# Finding a grip on the Moorena helix-turn-helix domain protein

Our target is a helix-turn-helix domain-containing protein from Moorena, and its sequence is: MIDTTQAAYLLGICPQRVRQLLKEGRIQGAEKVGRFWRIPLYNGMPKIVPGSRGPQGSWRKQPSKSLTHIYLNEEVLQKNQQNHTTDPVITVKRGNRDINCHYVEISGPSRLVYRPESPKNSGATLWIEVEPNVEVVTKVFGQY

The binder, an 82-residue miniprotein, began as: EIKEEFEIDPKKGSAKKKIKDGNSSIELEILPNIKPRKEEGGPEYILESKDSIKIHIKDINYEILKKFLEFLDFLFEFLLNQ

In silico complex, binder last:
Amino acid sequence: MIDTTQAAYLLGICPQRVRQLLKEGRIQGAEKVGRFWRIPLYNGMPKIVPGSRGPQGSWRKQPSKSLTHIYLNEEVLQKNQQNHTTDPVITVKRGNRDINCHYVEISGPSRLVYRPESPKNSGATLWIEVEPNVEVVTKVFGQY
Amino acid sequence: EIKEEFEIDPKKGSAKKKIKDGNSSIELEILPNIKPRKEEGGPEYILESKDSIKIHIKDINYEILKKFLEFLDFLFEFLLNQ
Repeated sequence: MIDTTQAAYLLGICPQRVRQLLKEGRIQGAEKVGRFWRIPLYNGMPKIVPGSRGPQGSWRKQPSKSLTHIYLNEEVLQKNQQNHTTDPVITVKRGNRDINCHYVEISGPSRLVYRPESPKNSGATLWIEVEPNVEVVTKVFGQY
Repeated sequence: EIKEEFEIDPKKGSAKKKIKDGNSSIELEILPNIKPRKEEGGPEYILESKDSIKIHIKDINYEILKKFLEFLDFLFEFLLNQ
């Protein structure tokens, strides 16, 4: 669970807008504990439900389309170890595009997210969020 | 043979870790102004840098990933107890 400032960052909106959504009862599972709001995450994001005028909202469930996410496919890693194969284990995701690769290099403003204790969620243990202006170099290696 | 090195400079707020095993490697270099935090009420640890994070991953395997995650456990514990 997260606070309103963290929710604003994930949603890409100002904290005042998050507080307004909370007043409208539009953030699923949110609770007020003392003076502070606690907001649960669903697949790593706060879940905003429609108000009485659902389709007219400007709310989005996902980060900006220009953000790049880099993560490791642990299933492929496990299969590579079991089968002695070298399938690409790195996924680079931007919008609806996925690139699977063996090599990634970035240098620039970014955010490393680490979840050593994942409670029954299906989220990744480690991922990197890369600012839109940062070049991401990828390579796929041949059979070796 | 796995080769590891690391460097942490708490004054500058920078960190570097390199793990290499043959053609497989992972390297993380975080230039000044690391801003570590733990998500309240959640399991996420976050490390941000406004200047630069350099990440270089090549042919990672499970053993290298495991050692890198152990480094992240240490890094966050060290930085958050500053």

Everything here is computed, not measured: the structures are models, and the binding changes reflect a structure prediction model's own judgement of each variant's interface.

## The loops and the sixth strand

The first step put valine in place of Gly42, in a loop of the binder. Gly42 made no steady contact with the target.

The Val42 variant was predicted to keep the affinity of the starting design, which stayed on as the reference. Valine found no steady contact either. A residue that does not reach the target probably has little to offer it, whatever its side chain.

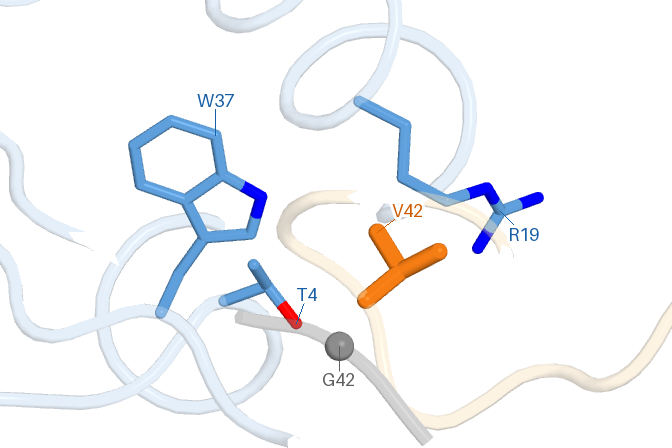
Valine in place of the binder's Gly42, near target residues Thr4, Arg19 and Trp37; the old side chain is gray, the new one orange and the target's residues blue. Only one of the repeated predictions is pictured each time, with dashes for its possible hydrogen bonds; the description keeps to bonds found in a majority of the models.

The next step carried two edits: methionine in place of Lys50, in a loop, and leucine in place of Lys54, on strand 6. Lys50 only grazed the target's Pro109, while Lys54 lay against its Ser107.

With both edits in the binder, predicted affinity held, and the reference did not change. Met50 now rested on the target's Pro15 and Leu54 on its Glu105, but the neighboring Ile55 lost its contacts with the target's Ile106. New contacts and lost ones may simply have balanced.

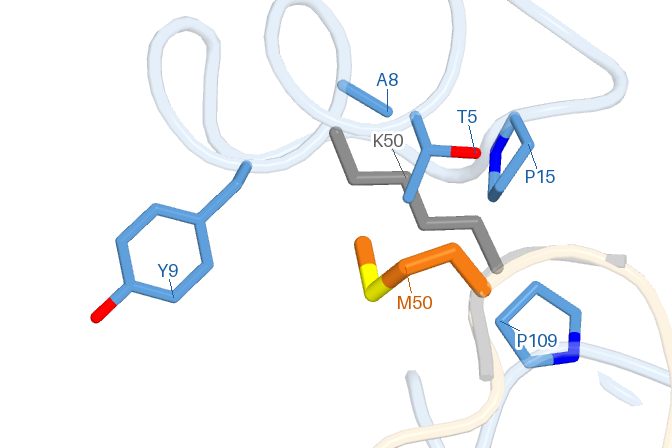
Methionine in place of the binder's Lys50, with target residues Thr5, Ala8, Tyr9, Pro15 and Pro109.

Leucine in place of Lys54 came back in the following step, this time beside proline in place of Asp59. Asp59 sits in the loop leading into the binder's helix. Its backbone paired with the target's His102, and it also lay against Phe141.

After these two edits, the binder was predicted to bind more loosely, so the reference stayed. Pro59 touched the target's Thr86 and Tyr144 instead, and the His102 pairing was gone. Leu54 again met Glu105, as it had in the previous step without a predicted loss. That makes proline the likelier problem, though the pair was never separated.

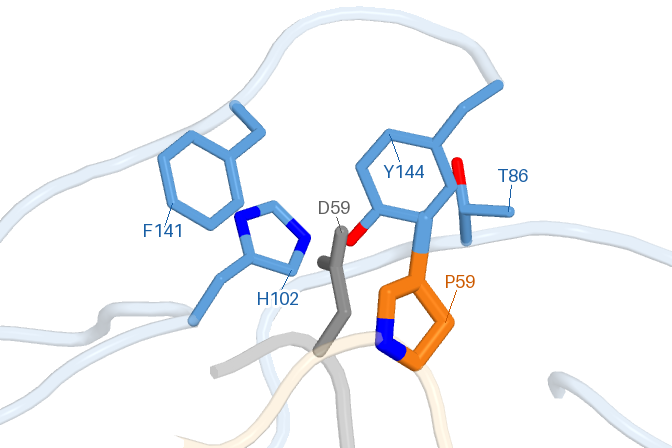
Proline in place of the binder's Asp59, with target residues Thr86, His102, Phe141 and Tyr144.

## The helix and the turns around it

Now to the helix, and a swap of one large aromatic for another: tryptophan in place of Tyr62. The tyrosine packed against the target's Gln81.

As a result of this edit, predicted affinity held, and the reference stayed. Trp62 kept Gln81, added a hydrogen bond to it, and reached the target's Leu77 as well. Both side chains are broad and aromatic with some polar character, which may be why either one served.

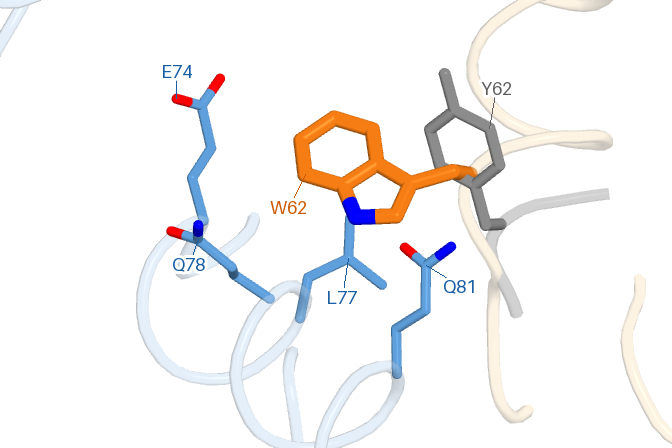
Tryptophan in place of the binder's Tyr62, with target residues Glu74, Leu77, Gln78 and Gln81.

The next step joined tyrosine in place of Ser52 with threonine in place of Asp59. Ser52, in the turn between strands 5 and 6, hydrogen-bonded to the target's Ser107 and to the backbone of its Gly108. Asp59 still had its His102 pairing and its Phe141 contact.

The double variant was predicted to keep the reference's affinity, and the reference stayed in place. Tyr52 gave up both hydrogen bonds but lay against Ser107, while Thr59 made only a faint contact with Thr86. Tyrosine's larger surface may have made up for some of the lost polar contacts.

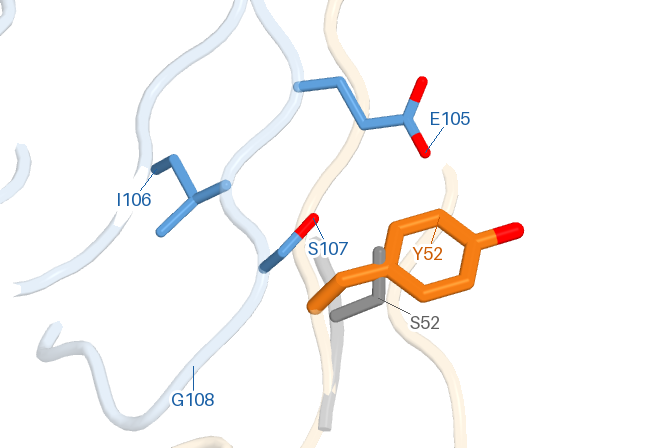
Tyrosine in place of the binder's Ser52, with target residues Glu105, Ile106, Ser107 and Gly108.

## The fifth strand and its neighbors

On strand 5, Glu44 packed against the target's Val113 and Arg115. One step put methionine there, together with alanine in place of Asp59 and its contacts with His102 and Phe141.

When both edits went into the binder, predicted affinity held, and the reference was kept. Met44 held on to Val113 and Arg115 and added the target's Trp127. Ala59 touched Tyr144 but lost the His102 pairing, and two backbone pairings on strand 6 went too. A gain at one site may have hidden a cost at the other.

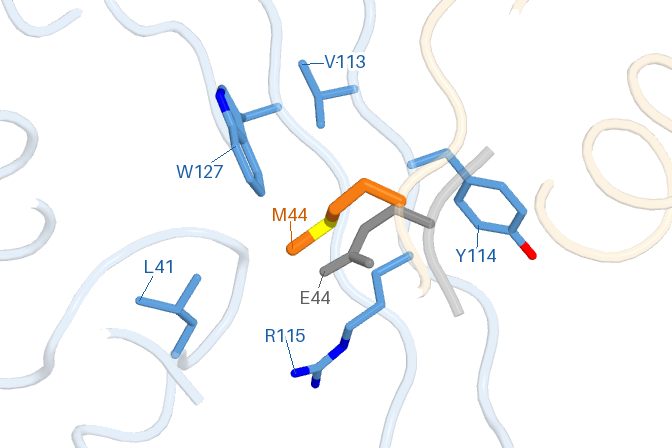
Methionine in place of the binder's Glu44, in the variant that also carried alanine at 59, with target residues Leu41, Val113, Tyr114, Arg115 and Trp127.

The step after that tested methionine in place of Glu44 alone, leaving Asp59 as it was.

After this single edit, the binder was predicted to bind tighter, and it became the new reference. Met44 made the same three contacts: Val113, Arg115 and Trp127. Methionine's flexible, nonpolar chain plausibly suits the valine and tryptophan better than a charged glutamate did. Since alanine at 59 was the only difference from the previous variant, it appears to have cancelled this gain.

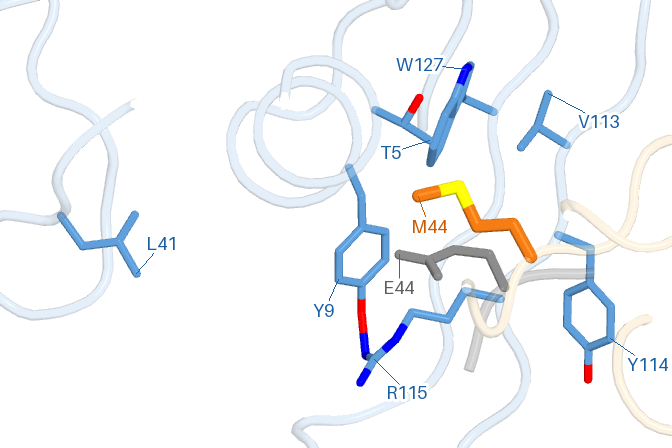
Methionine in place of the binder's Glu44 as a single edit, with target residues Thr5, Tyr9, Leu41, Val113, Tyr114, Arg115 and Trp127.

With Met44 in place, two more edits came together: lysine in place of Pro43, next door on strand 5, and leucine in place of Ile53, on strand 6. Pro43 packed against the target's Arg115. Ile53 paired with Gly108, backbone to backbone.

As a result of the two edits, predicted affinity increased, and this variant became the reference. Lys43 made only light contact around Tyr114, Arg115 and Pro116. Leu53 kept the Gly108 pairing and now also lay against Ser110, and the binder's Tyr45 settled onto Tyr114. The added packing may have helped, but the two edits cannot be credited separately.

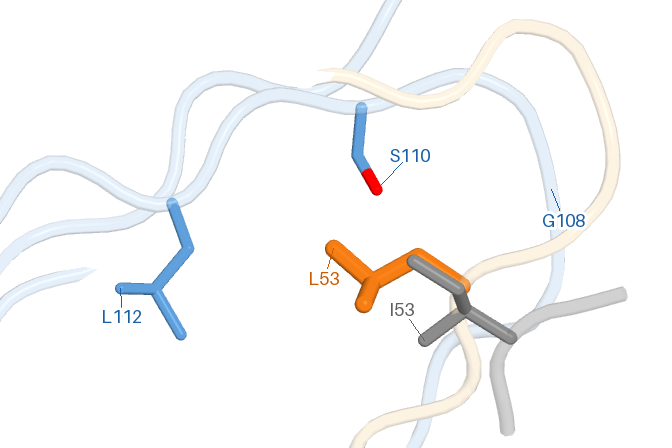
Leucine in place of the binder's Ile53, with target residues Gly108, Ser110 and Leu112.

Next came asparagine in place of Glu39, on strand 4. The glutamate had no steady contact with the target.

The Asn39 variant was predicted to lose affinity, and the reference stayed. Asparagine made no steady contact either, so the contacts do not explain the drop.

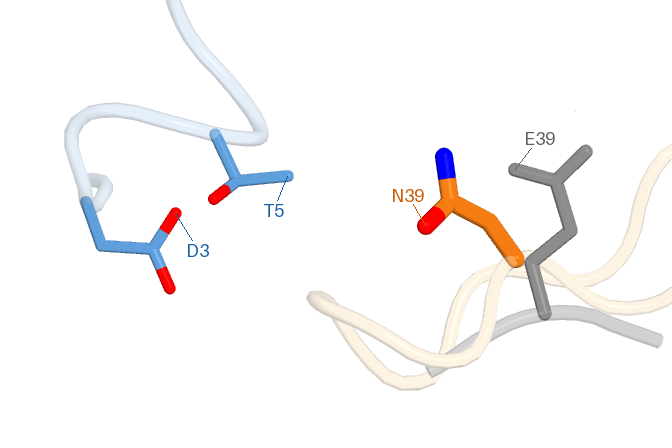
Asparagine in place of the binder's Glu39, near target residues Asp3 and Thr5.

## The far end of the helix

Near the end of the binder's helix, Phe76 packed against the target's Leu112 and Tyr114. The edit here was asparagine in place of Phe76.

With asparagine in the binder, predicted affinity fell sharply, and the reference stayed. Asn76 only brushed Tyr114 and lost Leu112 altogether, and the binder's Leu72 also lost its contact with Leu126. A small polar side chain is probably a poor substitute for an aromatic ring against leucine and tyrosine.

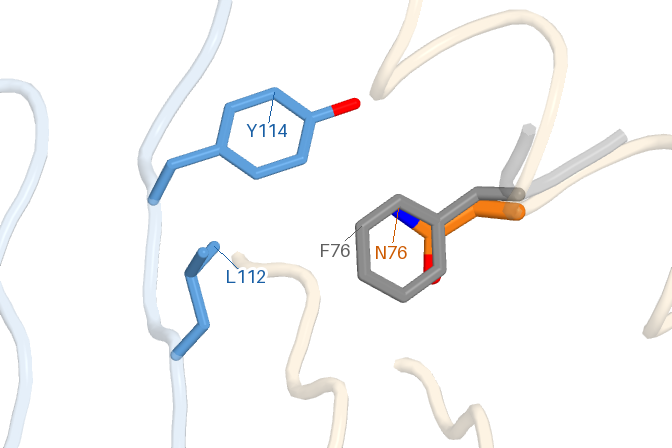
Asparagine in place of the binder's Phe76, with target residues Leu112 and Tyr114.

## The paired strands and the helix above them

Back on strand 5, Leu47 paired with the target's Leu112 through its backbone. One step put aspartate there, along with valine in place of Ile57 on strand 6. Ile57 packed against the target's Ile90 and Val104 and also paired with Val104's backbone.

After these edits, the binder was predicted to bind far more loosely, and the reference stayed. Asp47 did form a salt bridge with the target's Arg111, but its pairing with Leu112 was lost. The pairing with Tyr114 moved from the binder's Tyr45 to Met44. Val57 kept all of Ile57's contacts, so suspicion falls on the aspartate: one new charge pair probably could not repay a disturbed strand. The edits were not tested apart.

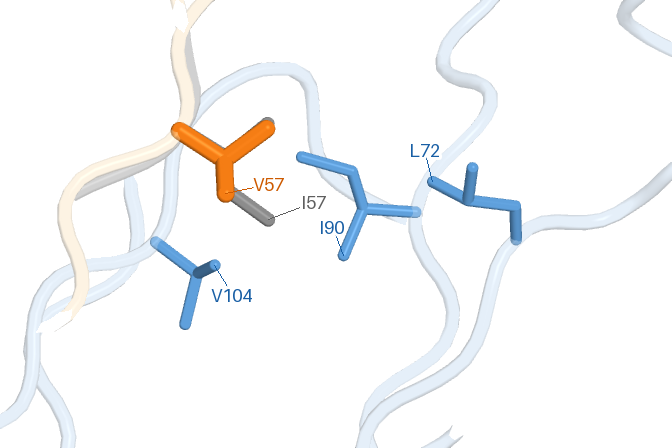
Valine in place of the binder's Ile57, with target residues Leu72, Ile90 and Val104.

The next two edits were both on strand 6: valine in place of Ile55 and phenylalanine in place of Lys58. Ile55 paired with the target's Ile106 and packed against Ile106 and Ile128. Lys58 lay against Tyr103 and Tyr144.

As a result of this pair, predicted affinity decreased, and the reference was kept. Val55 now paired with and packed on Val104 instead, while Phe58 moved to Phe141. A new salt bridge between the binder's Glu40 and the target's Arg115 did not prevent the loss. Valine is smaller than isoleucine and may have filled the space less well, but the fault could lie with either edit.

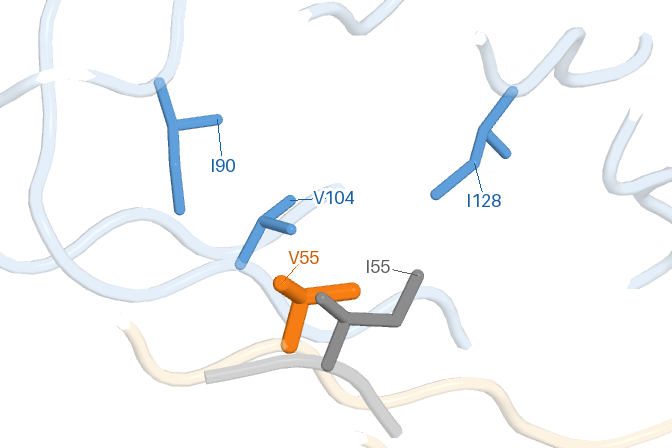
Valine in place of the binder's Ile55, with target residues Ile90, Val104 and Ile128.

Position 47 returned with a nonpolar side chain, phenylalanine in place of Leu47, whose main tie to the target was still the backbone pairing with Leu112.

The Phe47 variant was predicted to lose affinity, and the reference stayed. The pairing survived, and the new ring even packed against Leu112. But the binder's Phe76 lost its contacts with Leu112 and Tyr114, and Leu72 lost Leu126. The larger ring probably gained its contact at the helix's expense.

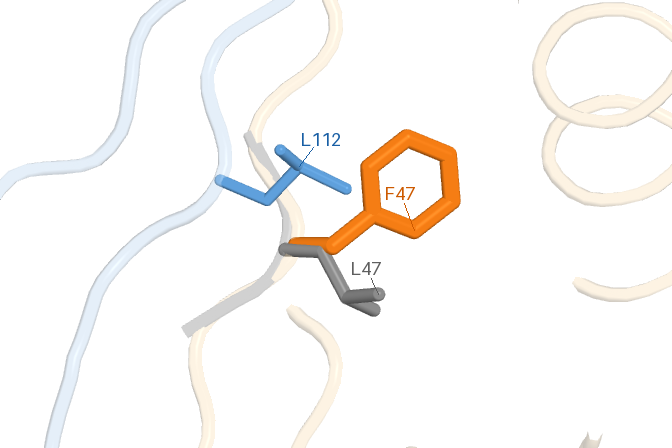
Phenylalanine in place of the binder's Leu47, with target residue Leu112.

Then came serine in place of Glu48, on strand 5, with leucine in place of Phe76. Glu48 lay against the target's Arg111, and Phe76 covered Leu112 and Tyr114.

When these two edits went in, predicted affinity fell, and the reference stayed. Ser48 still touched Arg111, but without a negative charge to offer it. Leu76 kept Tyr114 and lost Leu112. Either the missing charge or the missing ring could be responsible.

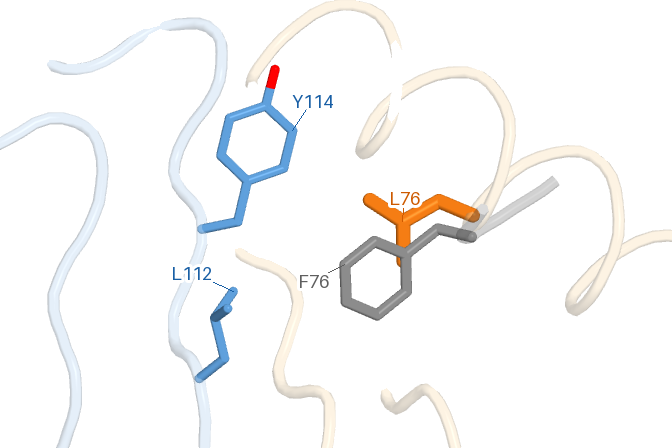
Leucine in place of the binder's Phe76, with target residues Leu112 and Tyr114.

## The loop into the helix

Asp59 was next edited on its own, to glycine. In the reference it paired with His102, hydrogen-bonded to Tyr144, and packed against Phe141 and Tyr144.

After this edit, the binder was predicted to bind more loosely, and the reference stayed. Gly59 kept no steady contact, and the binder's nearby His56 lost its hydrogen bond to Tyr103. Glycine has no side chain with which to hold the tyrosine or the phenylalanine, a likely part of the cost.

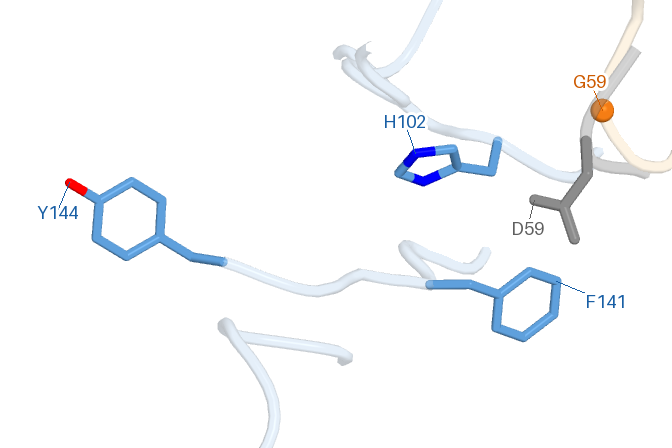
Glycine in place of the binder's Asp59, with target residues His102, Phe141 and Tyr144.

Just beyond it, two edits arrived together: leucine in place of Ile60, and phenylalanine in place of Leu65 on the helix. Ile60 packed against the target's Leu72, and Leu65 against Leu72 and Leu77.

As a result of these edits, predicted affinity rose, and the variant became the reference. Leu60 shifted to Leu77, while Phe65 covered Leu72, Leu77 and Glu74. Nearby, the binder's Ile57 gained Leu72, and Tyr62 gained a hydrogen bond to Glu74. Phenylalanine's larger nonpolar surface probably suits the two leucines, though the edits share the credit.

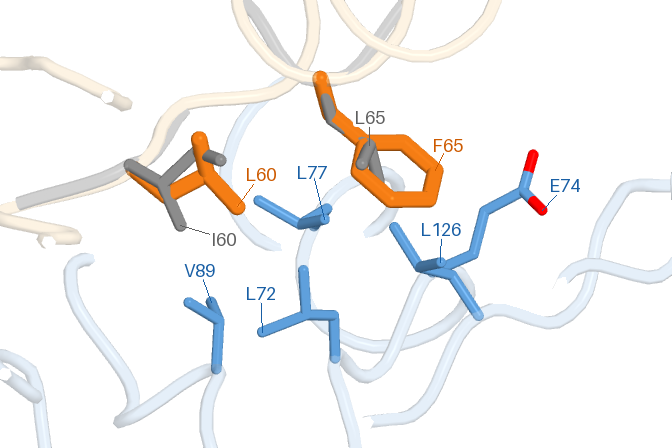
Phenylalanine in place of the binder's Leu65 and leucine in place of its Ile60, with target residues Leu72, Glu74, Leu77, Val89 and Leu126.

## The turn between strands 5 and 6

The edit here was alanine in place of Asp51, which only skimmed the target's Gly108 and Pro109.

The Ala51 variant was predicted to lose affinity, so the reference stayed. Alanine skimmed the same two residues, and the contacts offer no explanation for the loss.

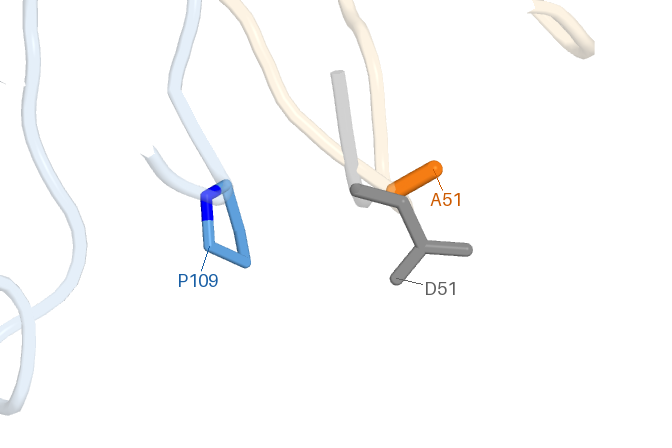
Alanine in place of the binder's Asp51, with target residue Pro109.

The best design overall was therefore the variant with Leu60 and Phe65, which also carried Lys43, Met44 and Leu53. Its predicted affinity was far better than the starting design's, and its sequence is: EIKEEFEIDPKKGSAKKKIKDGNSSIELEILPNIKPRKEEGGKMYILESKDSLKIHIKDLNYEIFKKFLEFLDFLFEFLLNQ

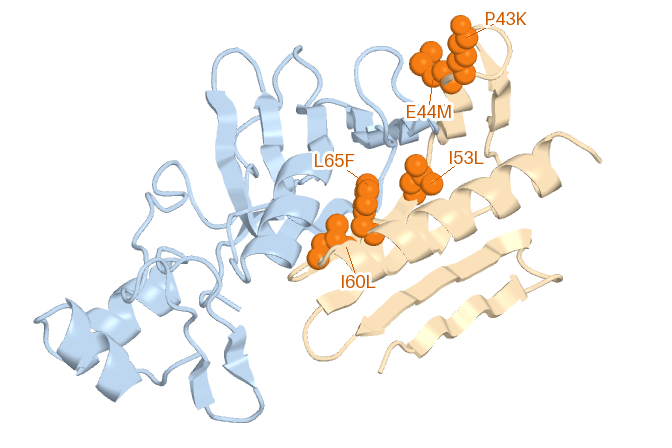
The whole final complex, with the target pale blue, the binder pale orange, and the side chains that differ from the start shown as orange spheres.

## What this target wants from a binder

The predictions favor a binder that lays strands 5 and 6 along the target's strands and covers the neighboring nonpolar surface with its helix.

On the helix, position 76 wants an aromatic ring against the target's Leu112 and Tyr114. Asparagine was very costly there, and leucine appeared in a losing pair. Position 65 seems to welcome phenylalanine over Leu72 and Leu77, and position 60 accepts leucine, although those two were only tried together. Position 62 took tyrosine or tryptophan equally well.

On strand 5, methionine at 44 is the clearest single gain, set against Val113 and Arg115. Position 47 favors leucine: phenylalanine there cost helix contacts, and aspartate came with a large loss despite its salt bridge to Arg111. On strand 6, leucine at 53 did well alongside lysine at 43, and isoleucine at 55 and lysine at 58 look worth keeping, with the doubt that comes from paired edits.

In the loop before the helix, keep aspartate at 59. Glycine was worse on its own, alanine seemed to cancel a gain, and proline was part of a loss; only threonine, paired with Tyr52, came through level. Glu39 and Asp51 also look worth keeping, for reasons the contacts do not show.

Above all, the predictions warn against putting polar or charged groups where the target offers leucine, and against winning one new contact by giving up several old ones.